# Side-chain substitutions in a minibinder against MraZ

A phenylalanine on a helix of MraZ, a transcriptional regulator from Alphaproteobacteria, sits amid a site that also offers a second aromatic ring, acidic side chains and a stretch of strand. An 89-residue minibinder meets this surface with two helices. All structures and binding effects described here are computed by a prediction model, not measured at the bench.

Target sequence: MAEGTKARAFISTTTVKVDAKGRLSVPAPLRTQLVAMGGEEELVAYPNFKLPCIECCHRDRLDQMCEATDELDVFSEQVDDIQGLIFGLSQALAWDTTGRITLPDLFIEHARIAGAAVITGMGRTFRIWNPEEYKADLAARMQRAKAEGLSLVLSRSGVGK

Starting binder: GMTFEEQEALLLELLRIARERRARRVEQKAGVERRREAVRSEPSPDKRQARVDIRNLEFLIRLAKKVIAHIDRVIAKLKRQLAELRANH

Here is the predicted structure of the unmutated complex.
Amino acid sequence: MAEGTKARAFISTTTVKVDAKGRLSVPAPLRTQLVAMGGEEELVAYPNFKLPCIECCHRDRLDQMCEATDELDVFSEQVDDIQGLIFGLSQALAWDTTGRITLPDLFIEHARIAGAAVITGMGRTFRIWNPEEYKADLAARMQRAKAEGLSLVLSRSGVGK
Amino acid sequence: GMTFEEQEALLLELLRIARERRARRVEQKAGVERRREAVRSEPSPDKRQARVDIRNLEFLIRLAKKVIAHIDRVIAKLKRQLAELRANH
Repeated sequence: MAEGTKARAFISTTTVKVDAKGRLSVPAPLRTQLVAMGGEEELVAYPNFKLPCIECCHRDRLDQMCEATDELDVFSEQVDDIQGLIFGLSQALAWDTTGRITLPDLFIEHARIAGAAVITGMGRTFRIWNPEEYKADLAARMQRAKAEGLSLVLSRSGVGK
Repeated sequence: GMTFEEQEALLLELLRIARERRARRVEQKAGVERRREAVRSEPSPDKRQARVDIRNLEFLIRLAKKVIAHIDRVIAKLKRQLAELRANH
């Protein structure tokens, strides 16, 4: 009950217009959730490490991603890459009174954003995609799930080991 | 088991890696600090975004300090293990 009340997931998928300056409206449910998590009218974003999309989250998520409590994390290439990405490329973006943020040019270039974007929840984060890249990613994810059997039970363990 | 020479070589290699990663984080922290100063010293047409930028950059500096401190603890532990290994040989 107590700890479970903080496990709020970013969900849903929305397509929004993106103007010539890279401005887009962040869906109100996501904005409300971000404020509830920390009270600021902002999100933190960075280019996704492997995918042509923008990862967006609350600032606390960056702390979680960079927190290295295991001594072996110091030697993990994945942890090192994630930390480098966060310290080098992450930005906080404030939305205006109409709920719009402006994407930095680096983010637009990385995700190939032009005219429209798909904003989709991923649980602890949400992502901003070029619509065609989103369709390609969704298709690829569905194909992997089909080939490996639907692995939605991974959270229950017992599969694979 | 590992021989003395293999254990020593491993500890030295782990120290090398940890020190390299520490140096990288220190340089990134310095980069974040430079960006914070640039935002502070320039007039901003969007004062709200500027405050958000400063707050985030200060958060990143604190986070980098935590990461560096963790690496320092690991380096200190490796140094003690190396000293102990050499003392017992």

Each variant makes one substitution in the parent sequence, the best design up to that point.

## H70→N

H70, on binder helix 2, rests against target A68 and hydrogen-bonds to the backbone of A68 and D70. With asparagine, the ranking is essentially unchanged and the parent stays. N70 keeps only the A68 bond, which suggests that the ring contributes little.

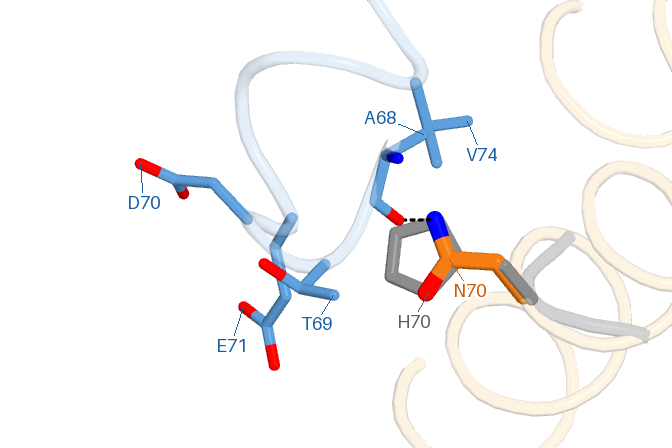
H70→N near target A68 and D70, with the old side chain gray, the new one orange and target residues blue. These views use one predicted model apiece and draw its polar contacts as dashes; the description keeps to bonds found in a majority of the models.

## I17→V

I17 of helix 1 lies against target F75. The predicted effect of valine is neutral, and it is not retained. The shorter branched side chain still reaches F75, apparently an adequate replacement.

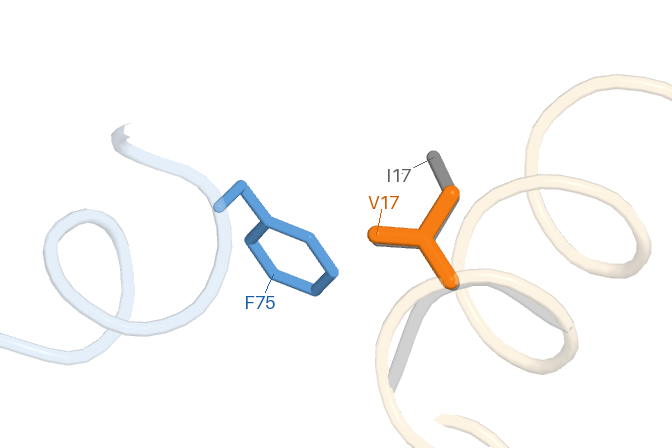
I17→V beside target F75.

## V52→A

V52, in helix 2, contacts target strand residues E42, A92 and A94. The alanine variant ranks higher and becomes the parent sequence. A52 only grazes these residues, so added contact at this position cannot explain the gain; a smaller side chain may let the helix settle more comfortably against the strands.

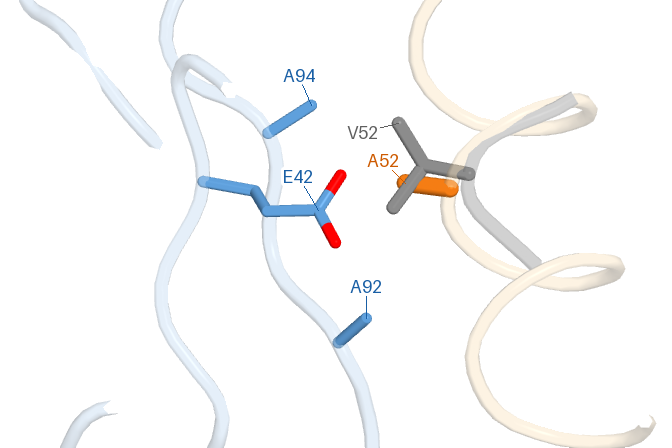
V52→A facing target E42, A92 and A94.

## H70→N in the A52 background

In this parent, binder H70 touches target T69 and bonds to the D70 backbone. Asparagine again makes no appreciable difference to the score, and histidine stays. N70 merely brushes target D70 and V74, supporting the inference that these contacts are dispensable.

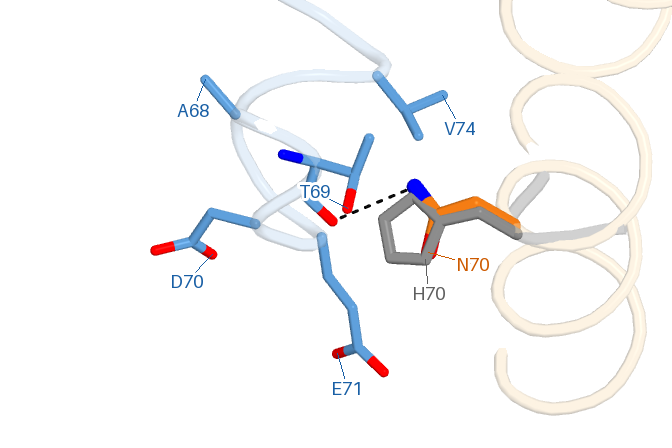
H70→N near target T69, D70 and V74.

## R25→Y

R25 of helix 1 forms a salt bridge with target D80, hydrogen-bonds to Q83 and lies against Q83 and F87. The tyrosine variant is predicted to bind more weakly and is discarded. Y25 keeps the packing and bonds to both D80 and Q83, but it is uncharged, making the lost salt bridge a likely cause. Binder Q28 also loses its bond to target G84.

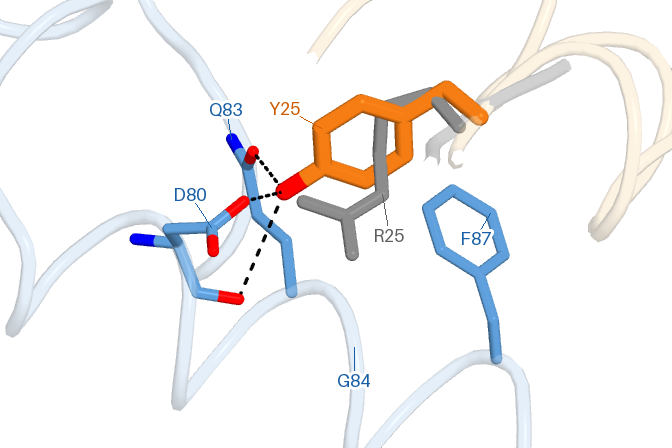
R25→Y among target D80, Q83 and F87.

## A52→R

Binder A52 makes only glancing contact with the target strands. With arginine the modelled interface deteriorates, so alanine remains. R52 touches target A94 without pairing with E42, and binder Q49 loses its backbone bonds to A92 and A94. Together with the valine result, this suggests that bulk here interferes with the neighboring fit.

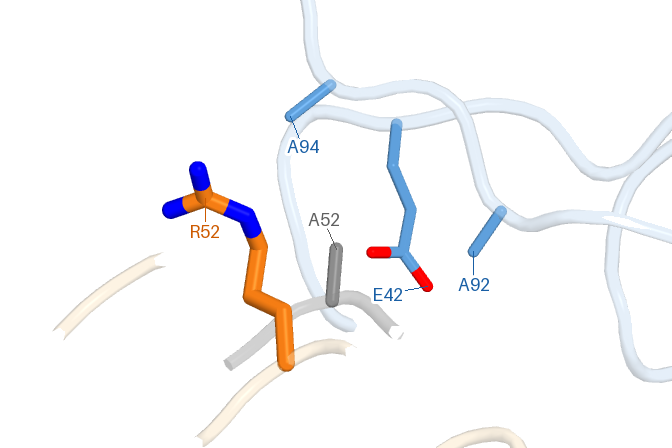
A52→R facing target E42, A92 and A94.

## L60→F

L60, on helix 2, presses against target F87. Phenylalanine is inferior by the score and is dropped. Its ring reaches target L62, I86 and S90 as well as F87, but binder R25 loses contact with F87, and binder R35 loses its bond to that residue's backbone. The larger group probably disturbs the arrangement around the target ring.

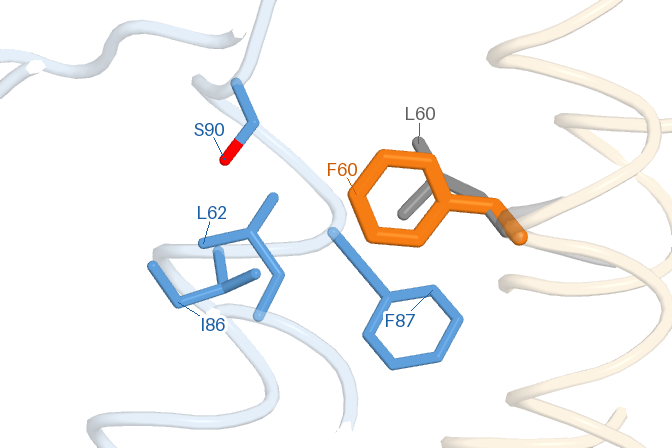
L60→F among target L62, I86, F87 and S90.

## R24→D

R24 of helix 1 forms a salt bridge with target D80. Reversing the charge leaves the ranking about level, and the parent is unchanged. D24 now places a like charge near D80, a situation perhaps tolerated because binder R25 still pairs with that carboxylate.

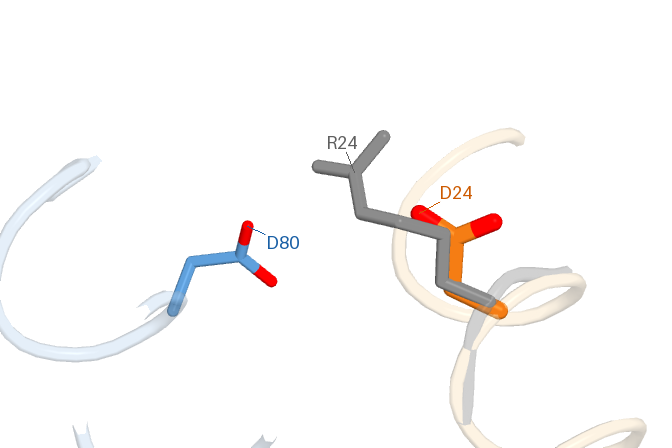
R24→D beside target D80.

## N56→F

N56, in helix 2, touches target A92. The phenylalanine variant scores on a par with the parent and is not adopted. F56 spreads across target V44, L62, S90, Q91 and A92, while binder R25 loses its Q83 bond and binder F59 its D63 contact. Gains and losses may cancel, or the position may simply matter little.

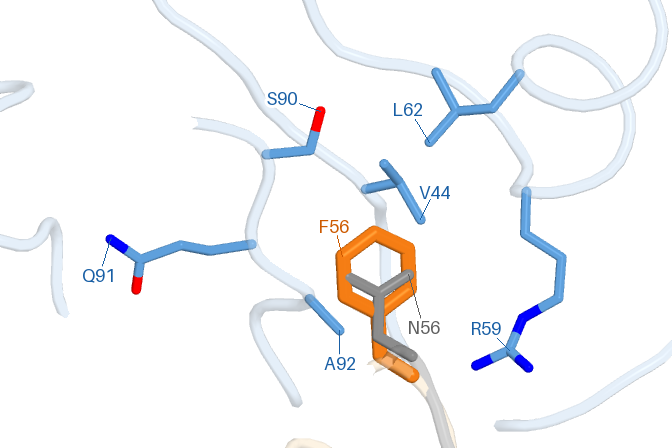
N56→F near target V44, L62, S90, Q91 and A92.

## A18→S

A18 of helix 1 sits against target F75. Serine has no clear predicted effect, so alanine is kept. S18 skims target V74 and F75, implying that close nonpolar contact from this position is not essential.

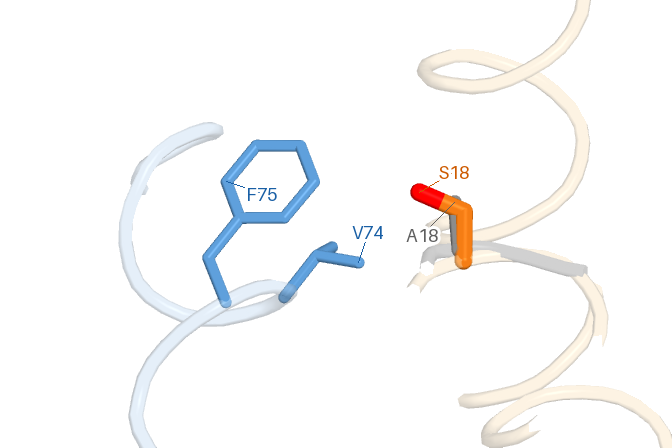
A18→S beside target V74 and F75.

## Q28→D

Q28, on helix 1, hydrogen-bonds to the backbone of target G84 and contacts F87. With aspartate the modelled interface improves, and this variant becomes the parent sequence. D28 keeps the F87 contact but gives up the G84 bond; binder R24 now rests on target D80, and binder R21 leaves F75. These shifts do not clearly explain the gain. One possibility is that the carboxylate steadies the binder's R24 and R25, about a helical turn away.

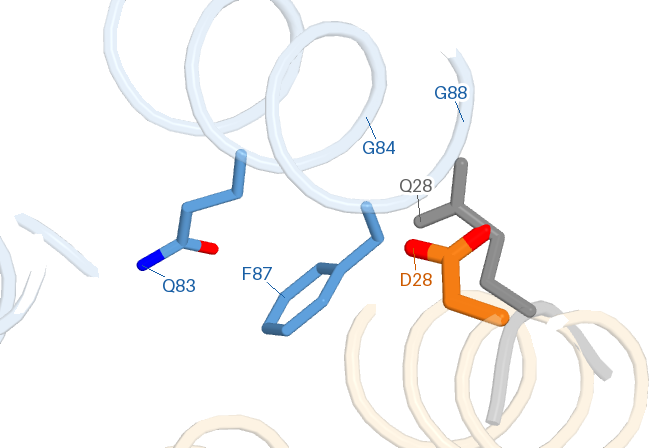
Q28→D near target G84 and F87.

## R21→W

R21 of helix 1 bonds to the backbone of target V74 and S76 and lies against D80. The tryptophan variant ranks far lower and is rejected. W21 instead packs and hydrogen-bonds at target F49, outside the original site, while binder H70 loses its T69 and D70 contacts. The binder appears to shift, plausibly because a rigid indole cannot reproduce arginine's reach to the backbone carbonyls.

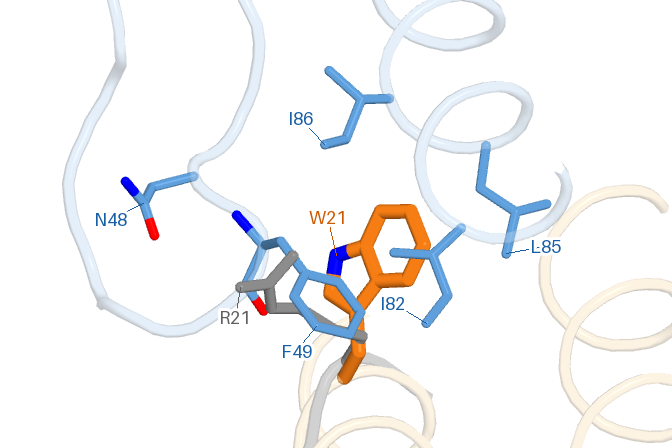
R21→W near target N48, F49, I82, L85 and I86, with the old binder laid onto the new pose.

## I71→G

I71, on helix 2, contacts target V74. The predicted effect of glycine is negative, and isoleucine stays. G71 has no stable partner on the target, although binder R21 regains contact with F75. Lost hydrophobic packing and glycine's low helix propensity could both contribute.

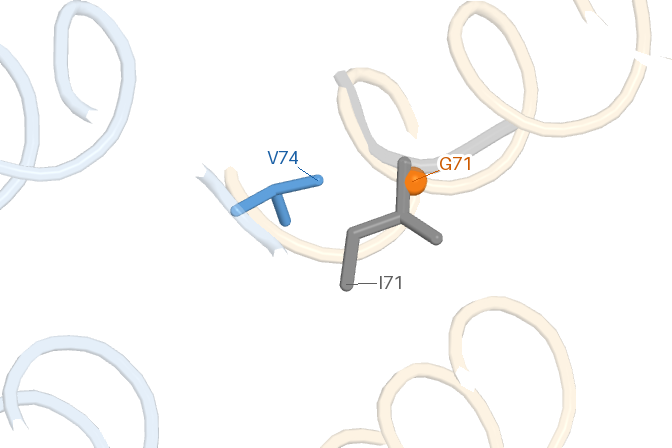
I71→G beside target V74.

## D28→P

Binder D28 rests against target F87. The proline variant is predicted to bind much more weakly and is set aside. P28 scarcely reaches F87, binder R24 no longer lies against target D80, and binder R25 loses its Q83 bond. Unlike glutamine or aspartate, proline lacks a backbone NH and probably distorts helix 1 beside these arginines.

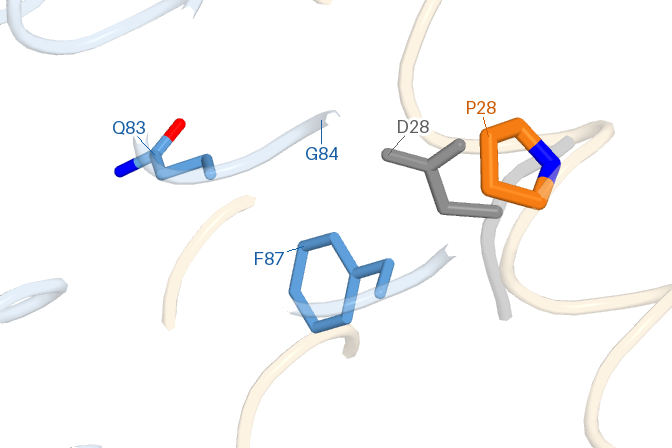
D28→P near target Q83, G84 and F87.

## N56→G

Binder N56 still contacts target A92. Glycine ranks alongside the parent, which is retained. G56 has little contact with A92; since phenylalanine is also neutral, this position seems largely indifferent to side-chain size.

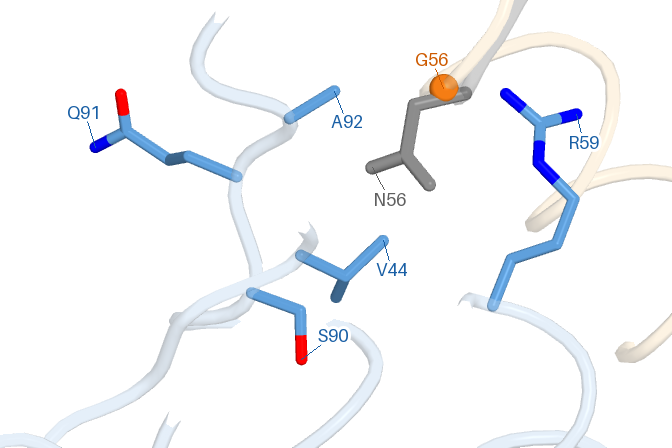
N56→G near target S90, Q91 and A92.

## F59→A

F59 of helix 2 covers target R59, L62 and D63. The modelled interface neither improves nor deteriorates appreciably with alanine, and the parent stands. A59 touches only target R59, and binder K66 loses its salt bridge to D63. Binder R55 no longer lies close to the like charge of target R59, which may offset those losses.

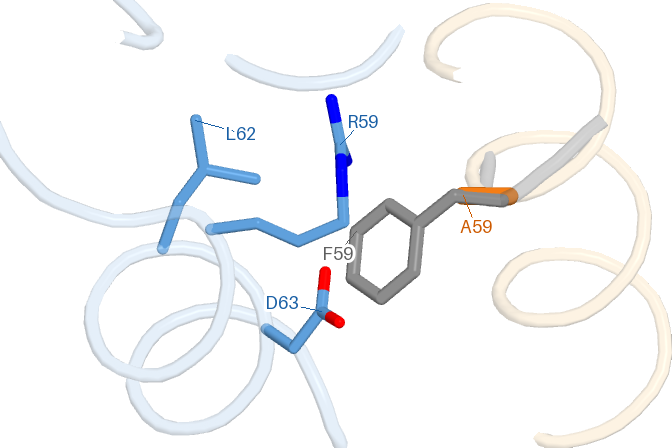
F59→A facing target R59, L62 and D63.

## R25→S

Binder R25 retains its links to target D80, Q83 and F87. Serine is inferior by the score, so arginine remains. S25 makes no lasting target contact. Serine and tyrosine differ greatly in size but both lack a positive charge, again pointing to the D80 salt bridge.

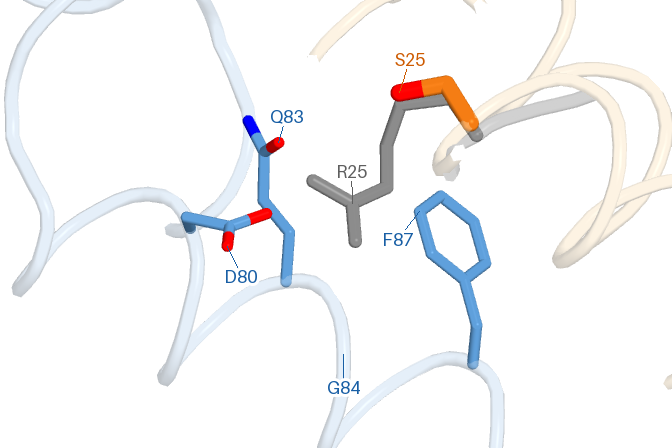
R25→S near target D80, Q83 and F87.

## The resulting design and its site

The best design carries V52→A and Q28→D. It ranks far higher than the starting binder, and its interface is predicted with confidence.

Final binder: GMTFEEQEALLLELLRIARERRARRVEDKAGVERRREAVRSEPSPDKRQARADIRNLEFLIRLAKKVIAHIDRVIAKLKRQLAELRANH

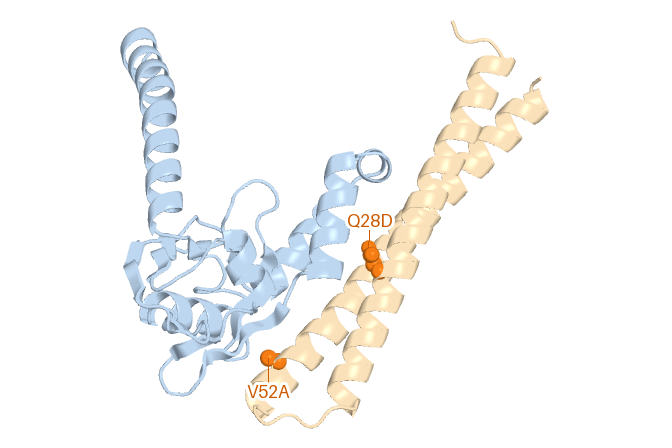
The final complex, with the target pale blue, the binder pale orange and side chains that differ from the start as orange spheres.

The predictions favor arginine at binder position 21, bonding to the backbone of target V74 and S76, and at position 25, pairing with target D80 beside Q83 and F87. They prefer leucine to phenylalanine at binder position 60, against target F87, and a hydrophobic side chain such as isoleucine at 71, against target V74. Alanine is the best residue tried at binder position 52, facing the strands, and aspartate the best at 28.

Binder positions 17, 18, 24, 56, 59 and 70 tolerate the individual substitutions tested. The predictions argue against tryptophan at 21, loss of charge at 25, proline at 28, bulk at 52, an aromatic ring at 60 and glycine at 71. On this surface, they favor preserving the arginine contacts and an uncrowded fit over simply touching more of the target.